Student: The target is the photosynthetic apparatus regulatory protein RegA from Rhodobacter capsulatus.

Target sequence: MAEEEFAELGSDRSLLLVDDDNAFLTRLARAMEKRGFQTEIAETVSAGKAIVQNRAPAYAVIDLRLEDGNGLEVVEALRERRPEARIVVLTGYGAIATAVAAVKMGATDYLSKPADANDITNALLAKGEALPPPPENPMSADRVRWEHIQRVYELCDRNVSETARRLNMHRRTLQRILAKRSPR

Starting minibinder: HSEIDYYRNMVMQYEDAILIFNFTAKQGGFTQLNPMIDNLSSRVAELRKEVEESEETEEEFDEFDDKLEELFELVMEIVSRMLELMAEAANQ

Predicted starting complex, target first:
């Protein structure tokens, strides 16, 4: 498991971590170093871009929202310097998570927080195979919303209160939605 | 958590989605999505201001719920259109 992941790292093990939560960065850097990465950290967009300009890493984990701007600016800078770099962007998700997760372009992957070191490592090391092809038959907006809610509901073992908390939704509102049949 | 914190969190989630939509549309060259994303962005900015200035009345919360439903529908329209464009590009 961890040994198999080391075998996939290749010769350049550099990993940039960009997030304004220092406690999270410190814990994640340590966990990723145990997995064979050589980490460098930045707490801002500016610091992340400076590291990229000095030496573009092979891997990056970048928080979407940073105090001084949009983490995707670091993604853009890294893509310009090292197109083959493996990049994971961390996002905060809620009721729209399925909708956004269905949209993937290029080699950039998005993970919802919370994400642990295993989730992040797996996303960074997913290789070779192109992103899954886009769905050939796009679902209606109502259907996408309905399916996301049902998926979270099943993940919560059909516990309405826990589902509502996860979706940041009032319990009564969720009960009303769950009482309906799937939109056509 | 207070009910206003729920609305702050929901606004934040739409702001995150907008960042992702803008980046994804740019990477795919899907400029036809820009008006839809700009419309979403304008509406989310207006809601952010209303939530930050809220007096936390039940009438305001009902209005916020209505606006969040409208934003969700707009997000789903953008996703649906983006998936269509991605499928068209893959078939080239």
């Amino acid at each position: 498991m961890a040994e198999e992941e080391f075998a996939e790292l290749g010769s350049d093990r550099s990993l940039l971590l960009v997030d304004d939560d220092n406690a999270f960065l410190t814990r994640l850097a340590r966990a990723m170093e145990k997995r064979g990465f050589q980490t460098e950290i930045a707490e801002t967009v500016s610091a992340g871009k400076a590291i990229v300009q000095n030496r573009a890493p092979a891997y990056a984990v970048i928080d979407l929202r940073l105090e001084d701007g949009n983490g995707l600016e670091v993604v853009e800078a890294l893509r310009e310097r090292r197109p083959e770099a493996r990049i994971v962007v961390l996002t905060g998700y809620g009721a729209i998570a399925t909708a956004v997760a269905a949209v993937k372009m290029g080699a950039t992957d998005y993970l919802s927080k919370p994400a642990d070191a295993n989730d992040i490592t797996n996303a960074l090391l997913a290789k070779g195979e192109a992103l899954p092809p886009p769905p050939e038959n796009p679902m209606s907006a109502d259907r996408v919303r309905w399916e996301h809610i049902q998926r979270v509901y099943e993940l919560c073992d059909r516990n309405v209160s826990e589902t509502a908390r996860r979706l940041n939704m009032h319990r009564r509102t969720l009960q009303r939605i769950l009482a309906k049949r799937s939109p056509r | 958590h207070s009910e206003i914190d729920y609305y702050r969190n929901m606004v934040m989630q739409y702001e995150d989605a907008i960042l992702i939509f803008n980046f994804t549309a740019k990477q795919g060259g899907f400029t036809q999505l820009n008006p839809m994303i700009d419309n979403l962005s304008s509406r989310v900015a207006e809601l952010r201001k209303e939530v930050e200035e809220s007096e936390e009345t039940e009438e305001e919360f009902d209005e916020f719920d209505d606006k969040l439903e409208e934003l969700f529908e707009l997000v789903m329209e953008i996703v649906s259109r983006m998936l269509e464009l991605m499928a068209e590009a893959a078939n080239q």

Tutor: Every structure and every verdict on binding here comes from computation, with nothing measured.

Student: The first step is Y6F/F23I. What do those binder residues touch, and what happens?

Tutor: Tyr6 lies against the target's Asn168 and Met169, hydrogen-bonding to the Asn168 backbone, while Phe23 meets the target's Leu72 and Val75. The mutant is predicted to bind worse, so the starting design remains the reference, our best so far. No reliable pose emerges. Losing either the hydroxyl or the Phe23 ring could be responsible.

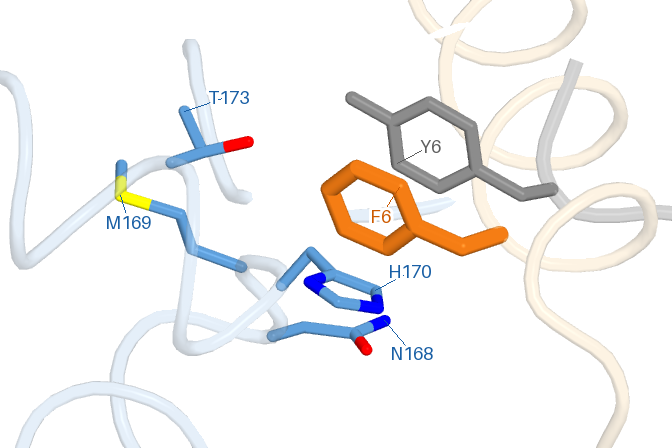
Y6F near target Asn168, Met169 and His170, with the old side chain gray, the new one orange and target residues blue. Throughout, dashed lines are the polar contacts of just the one model drawn; the text follows the consensus of the predictions, so the two can differ.

Student: What about T24W, in helix 1?

Tutor: Thr24 rests on the target's Met105. With tryptophan, predicted binding is worse. The binder cannot be placed with confidence, so it is only a guess that the large ring fails to fit.

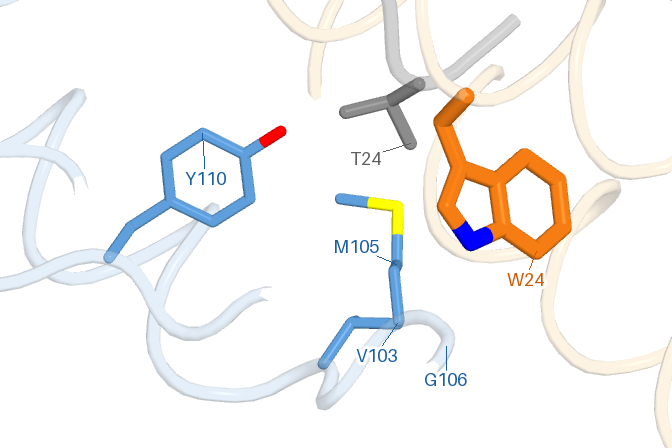
T24W beside target Val103, Met105 and Tyr110.

Student: And M86E, in helix 3?

Tutor: Met86 touches the target's Met105 and Pro134. This design is predicted to bind better and becomes the reference. Glu86 keeps only the Met105 contact, but the binder shifts and its Asp65 forms a salt bridge with target Arg176. The benefit may come from that repositioning.

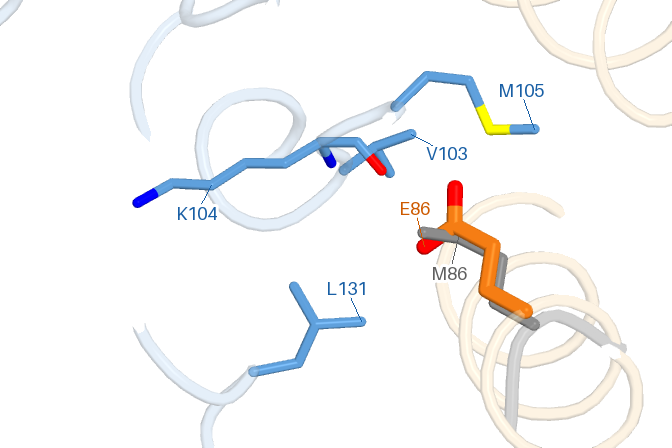
M86E near target Val103, Lys104 and Met105, with the old binder overlaid on the new pose.

Student: What does adding Y14F/L68E do?

Tutor: Tyr14 in helix 1 leans on target Ile96, and Leu68 in helix 3 has no stable contact with RegA. The pair is predicted to bind far better and is carried forward. Phe14 stays on Ile96, while Glu68 makes a salt bridge with target Arg145. Binder Asn9 also gains a hydrogen bond to the target's Tyr93 backbone. The new charge pair is a plausible cause, though neither mutation is tested alone.

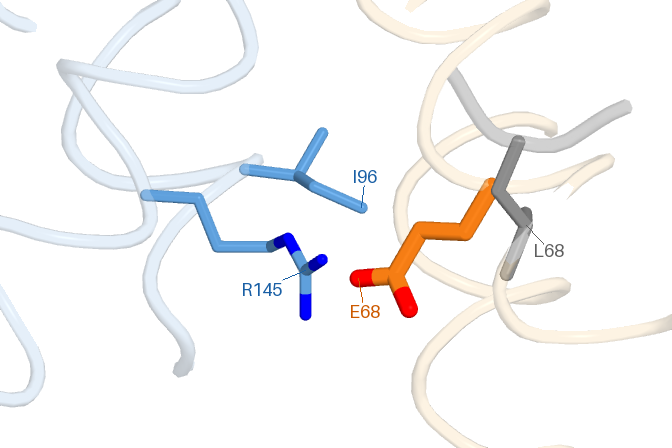
L68E with target Ile96 and Arg145.

Student: How does E73I fare?

Tutor: Glu73, in helix 3, only grazes target Ala141. Predicted binding is about the same, so the reference stands. Ile73 reaches target Pro138, but contacts elsewhere come and go, perhaps cancelling any benefit.

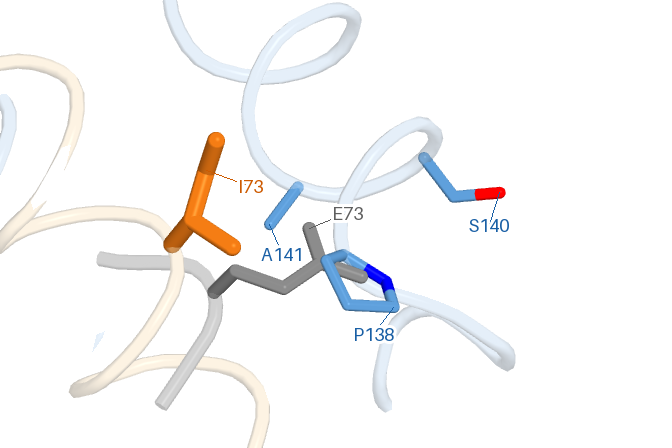
E73I near target Pro138, Ser140 and Ala141.

Student: What happens with S2E/E68F?

Tutor: Ser2, in the binder's opening loop, brushes target His170, and Glu68 holds the bridge to Arg145. The design is predicted to bind worse. Glu2 gains a backbone hydrogen bond with His170, but Phe68 finds no lasting partner. Losing the charge pair may outweigh that gain.

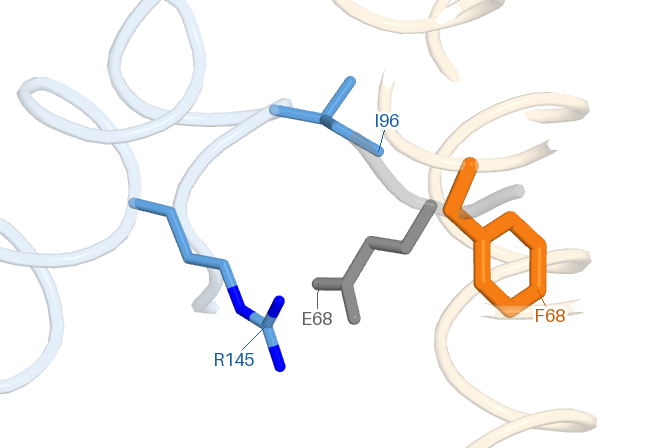
E68F with target Ile96 and Arg145.

Student: And the combination E3Y/E68F?

Tutor: Glu68 again starts on Arg145. Glu3, early in helix 1, touches the target's His170 and Arg172, hydrogen-bonds to its Thr173 backbone and pairs with its Arg176. Again the prediction is worse binding. Tyr3 retains only His170, and Phe68 makes no steady contact. Both mutations remove an acid facing an arginine, so either could be costly.

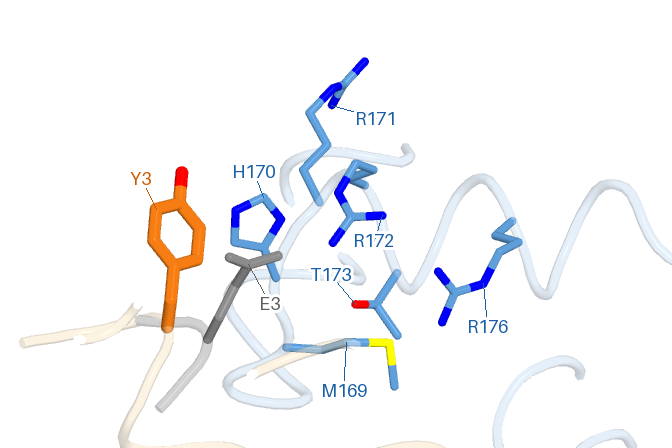
E3Y near target His170, Arg172, Thr173 and Arg176.

Student: What comes of T24E/E86M?

Tutor: Thr24 and Glu86 both touch target Met105, and Glu86 hydrogen-bonds to the target's Gly106 backbone. The result is predicted to bind better and is the new reference. Both new residues contact Met105, while Glu24 also lies against target Tyr110 and hydrogen-bonds to it. Binder Asp16 gains a bond to the target's Gly92 backbone. Glutamate's reach and ability to accept a hydrogen bond probably suit Tyr110, although this step cannot separate that from restoring Met86.

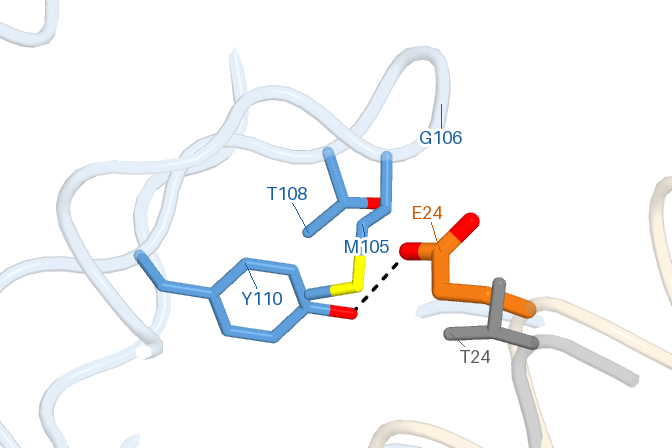
T24E with target Met105, Gly106 and Tyr110.

Student: What if E24V is made alone?

Tutor: It replaces the glutamate on the target's Met105 and Tyr110, and modelled binding is far worse. Val24 touches target Val103 instead, and other helix 1 contacts disappear. Valine is short and its side chain cannot hydrogen-bond, which suggests the link to Tyr110 matters.

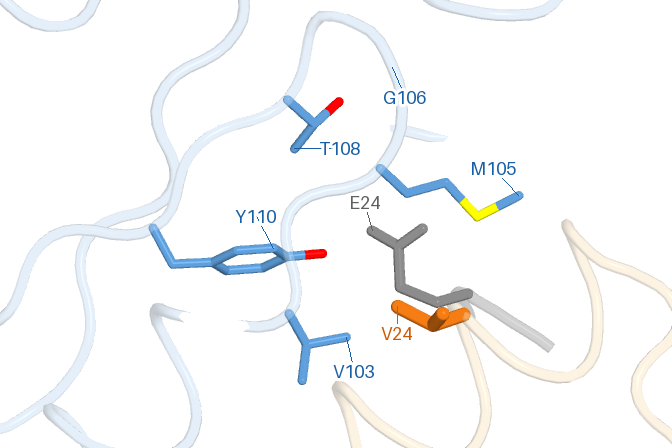
E24V near target Val103, Met105 and Tyr110.

Student: How about S2D/E68L?

Tutor: In this reference, Ser2 has no regular partner, and Glu68 rests on target Ile96 without its earlier salt bridge. The mutant is predicted to bind far worse. The binder moves, Asp2 skims the target's Asn168 to His170 stretch, and Leu68 makes no stable contact. This fits a preference for glutamate at 68, but the bridge alone cannot explain it, and Asp2 may contribute.

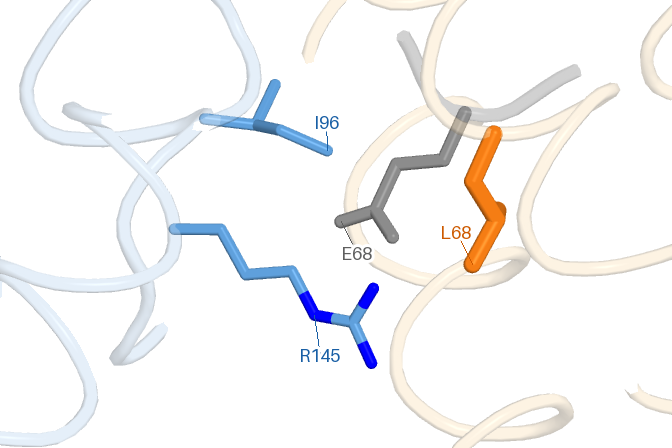
E68L with target Ile96 and Arg145.

Student: What does S2E/F72Y give?

Tutor: Ser2 is unengaged, whereas Phe72 in helix 3 nestles among the target's Ile96, Ala99, Ser140, Ala141 and Val144. Binding is predicted to be worse, even though Glu2 gains a salt bridge to target Arg172. Tyr72 loses Ser140 and Val144, so its hydroxyl may be unwelcome in this largely nonpolar pocket.

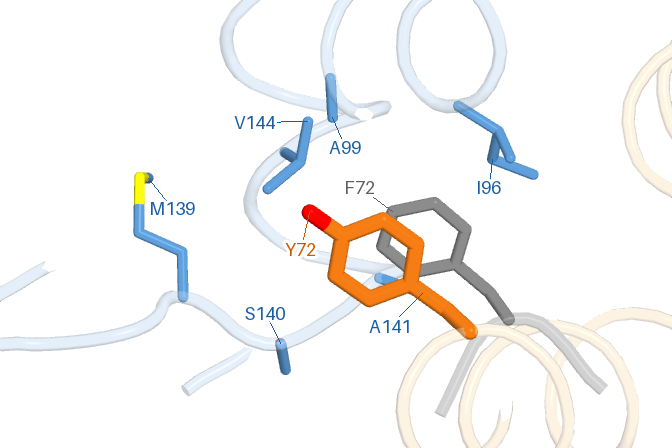
F72Y among target Ile96, Ala99, Ala141 and Val144.

Student: And V75I, one turn along that helix?

Tutor: Val75 hardly reaches target Val100. Predicted binding is essentially unchanged, and valine stays. Ile75 only skirts the target's Ile96 and Val100, so the extra carbon apparently adds little packing.

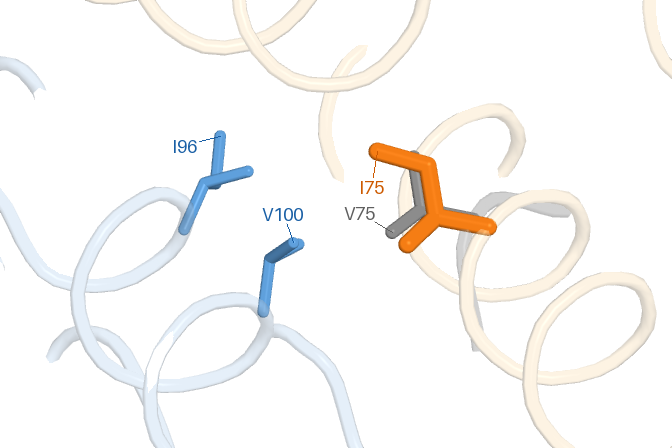
V75I near target Ile96 and Val100.

Student: What about E3T/D5Q, at the start of helix 1?

Tutor: Glu3 now just brushes target Thr173, and Asp5 has no consistent contact. This pair is predicted to bind far worse. Thr3 hydrogen-bonds to target His170 and Gln5 remains unengaged, but the pose changes and binder Asn9, Met12 and Gln13 lose contacts. The local contacts do not explain so large a loss.

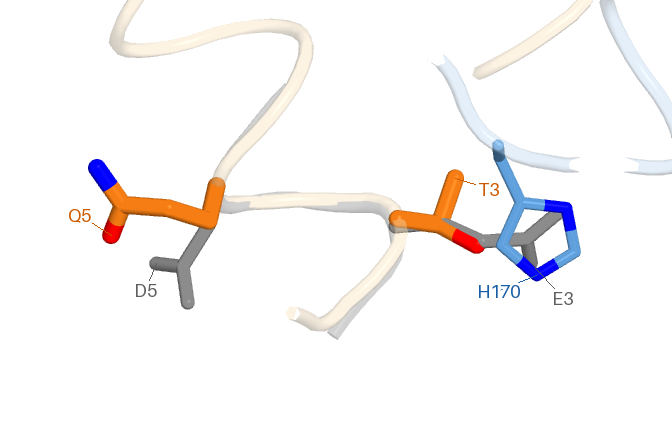
E3T/D5Q near target His170, with the old binder overlaid on the new pose.

Student: How does E24A compare with the reference?

Tutor: Glu24 starts against the target's Met105 and Tyr110. With alanine, the design is predicted to bind far worse. Ala24 scarcely reaches the target's Val103 and Met105, and the binder shifts. As with valine, the likely problem is a side chain that cannot reach and bond to Tyr110.

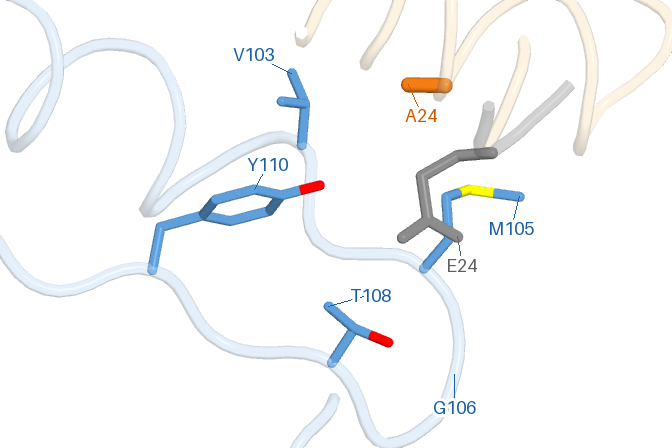
E24A near target Val103, Met105 and Tyr110.

Student: What follows from F72Y/E84W?

Tutor: Phe72 fills its pocket between target Ile96 and Val144, while Glu84, farther along helix 3, has no steady partner. Worse binding is predicted. Trp84 spreads over the target's Pro134 to Pro138 segment. Tyr72 hydrogen-bonds to the target's Arg145 backbone but leaves Ser140, Ala141 and Val144. Both tyrosine designs thus lose pocket contacts, which casts suspicion on F72Y without isolating it.

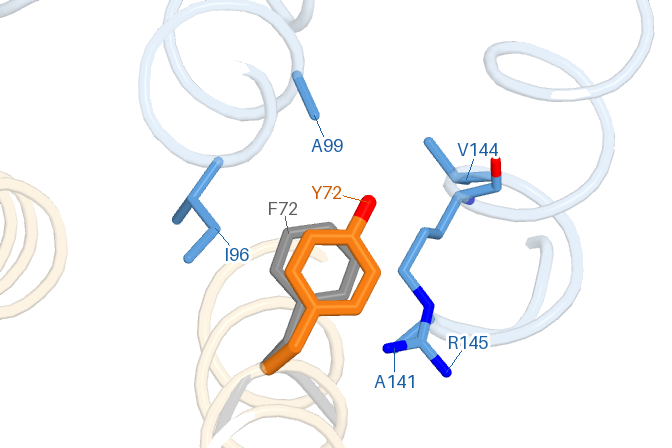
F72Y with target Ile96, Ala99, Val144 and Arg145, with the old binder overlaid on the new pose.

Student: And L19Q, in helix 1?

Tutor: Leu19 sits against the target's Leu64 and Asn70. The mutant is predicted to bind about as well, so the reference is kept. Gln19 gives up Leu64 and hydrogen-bonds to Asn70, plausibly an even trade of nonpolar packing for a polar bond.

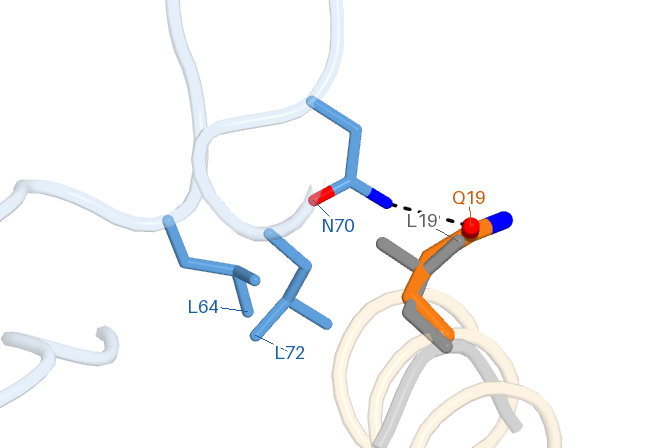
L19Q beside target Leu64, Asn70 and Leu72.

Student: What does Q13V do?

Tutor: Gln13, also in helix 1, lies along the target's Tyr93 to Ala97 segment, hydrogen-bonding to the backbone of Tyr93, Ala95, Ile96 and Ala97. Predicted binding becomes far worse. Val13 touches only Ile96, and binder Asn9 and Asp16 lose their bonds to the target backbone too. The glutamine amide probably anchors this region by satisfying backbone groups exposed where a target helix begins, which valine cannot do.

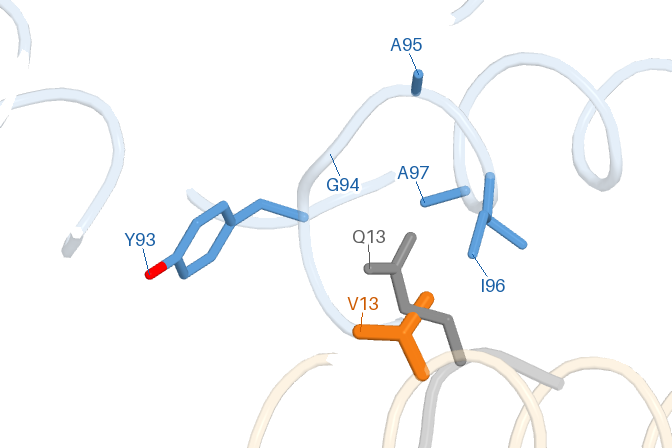
Q13V against target Tyr93, Gly94, Ala95, Ile96 and Ala97.

Student: Which design is best overall?

Tutor: The one from the T24E/E86M step. It differs from the start by Y14F/T24E/L68E, has a confidently modelled interface and is predicted to bind far better.

Final sequence: HSEIDYYRNMVMQFEDAILIFNFEAKQGGFTQLNPMIDNLSSRVAELRKEVEESEETEEEFDEFDDKEEELFELVMEIVSRMLELMAEAANQ

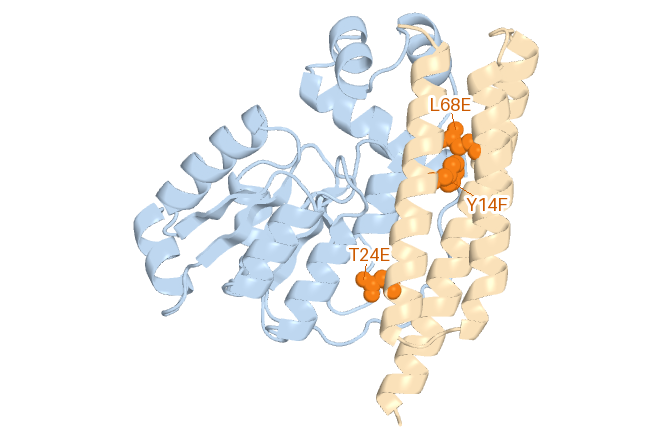
The final complex, with the target pale blue, the binder pale orange and side chains that differ from the start as orange spheres.

Student: So what does this target want from a binder?

Tutor: The predictions most clearly favor two long polar side chains on helix 1: Gln13 for the target backbone around Tyr93 to Ala97, and Glu24 for target Tyr110. Paired mutations also point, less firmly, to Phe14 on target Ile96, Glu68 near target Ile96 and Arg145, and Phe72 in the nonpolar pocket.

In the final model, binder Glu15 and Asp16 pair with target Arg65, while binder Ile20, Phe23, Val79 and Leu83 supply nonpolar packing, though none is tested alone. Positions 19, 73 and 75 tolerate the substitutions tried, without gain.

The predictions disfavor valine at 13 and small nonpolar residues or tryptophan at 24. More tentatively, they disfavor leucine or phenylalanine at 68 and tyrosine at 72. New contacts near the binder's ends do not appear to make up for disturbing the central ones.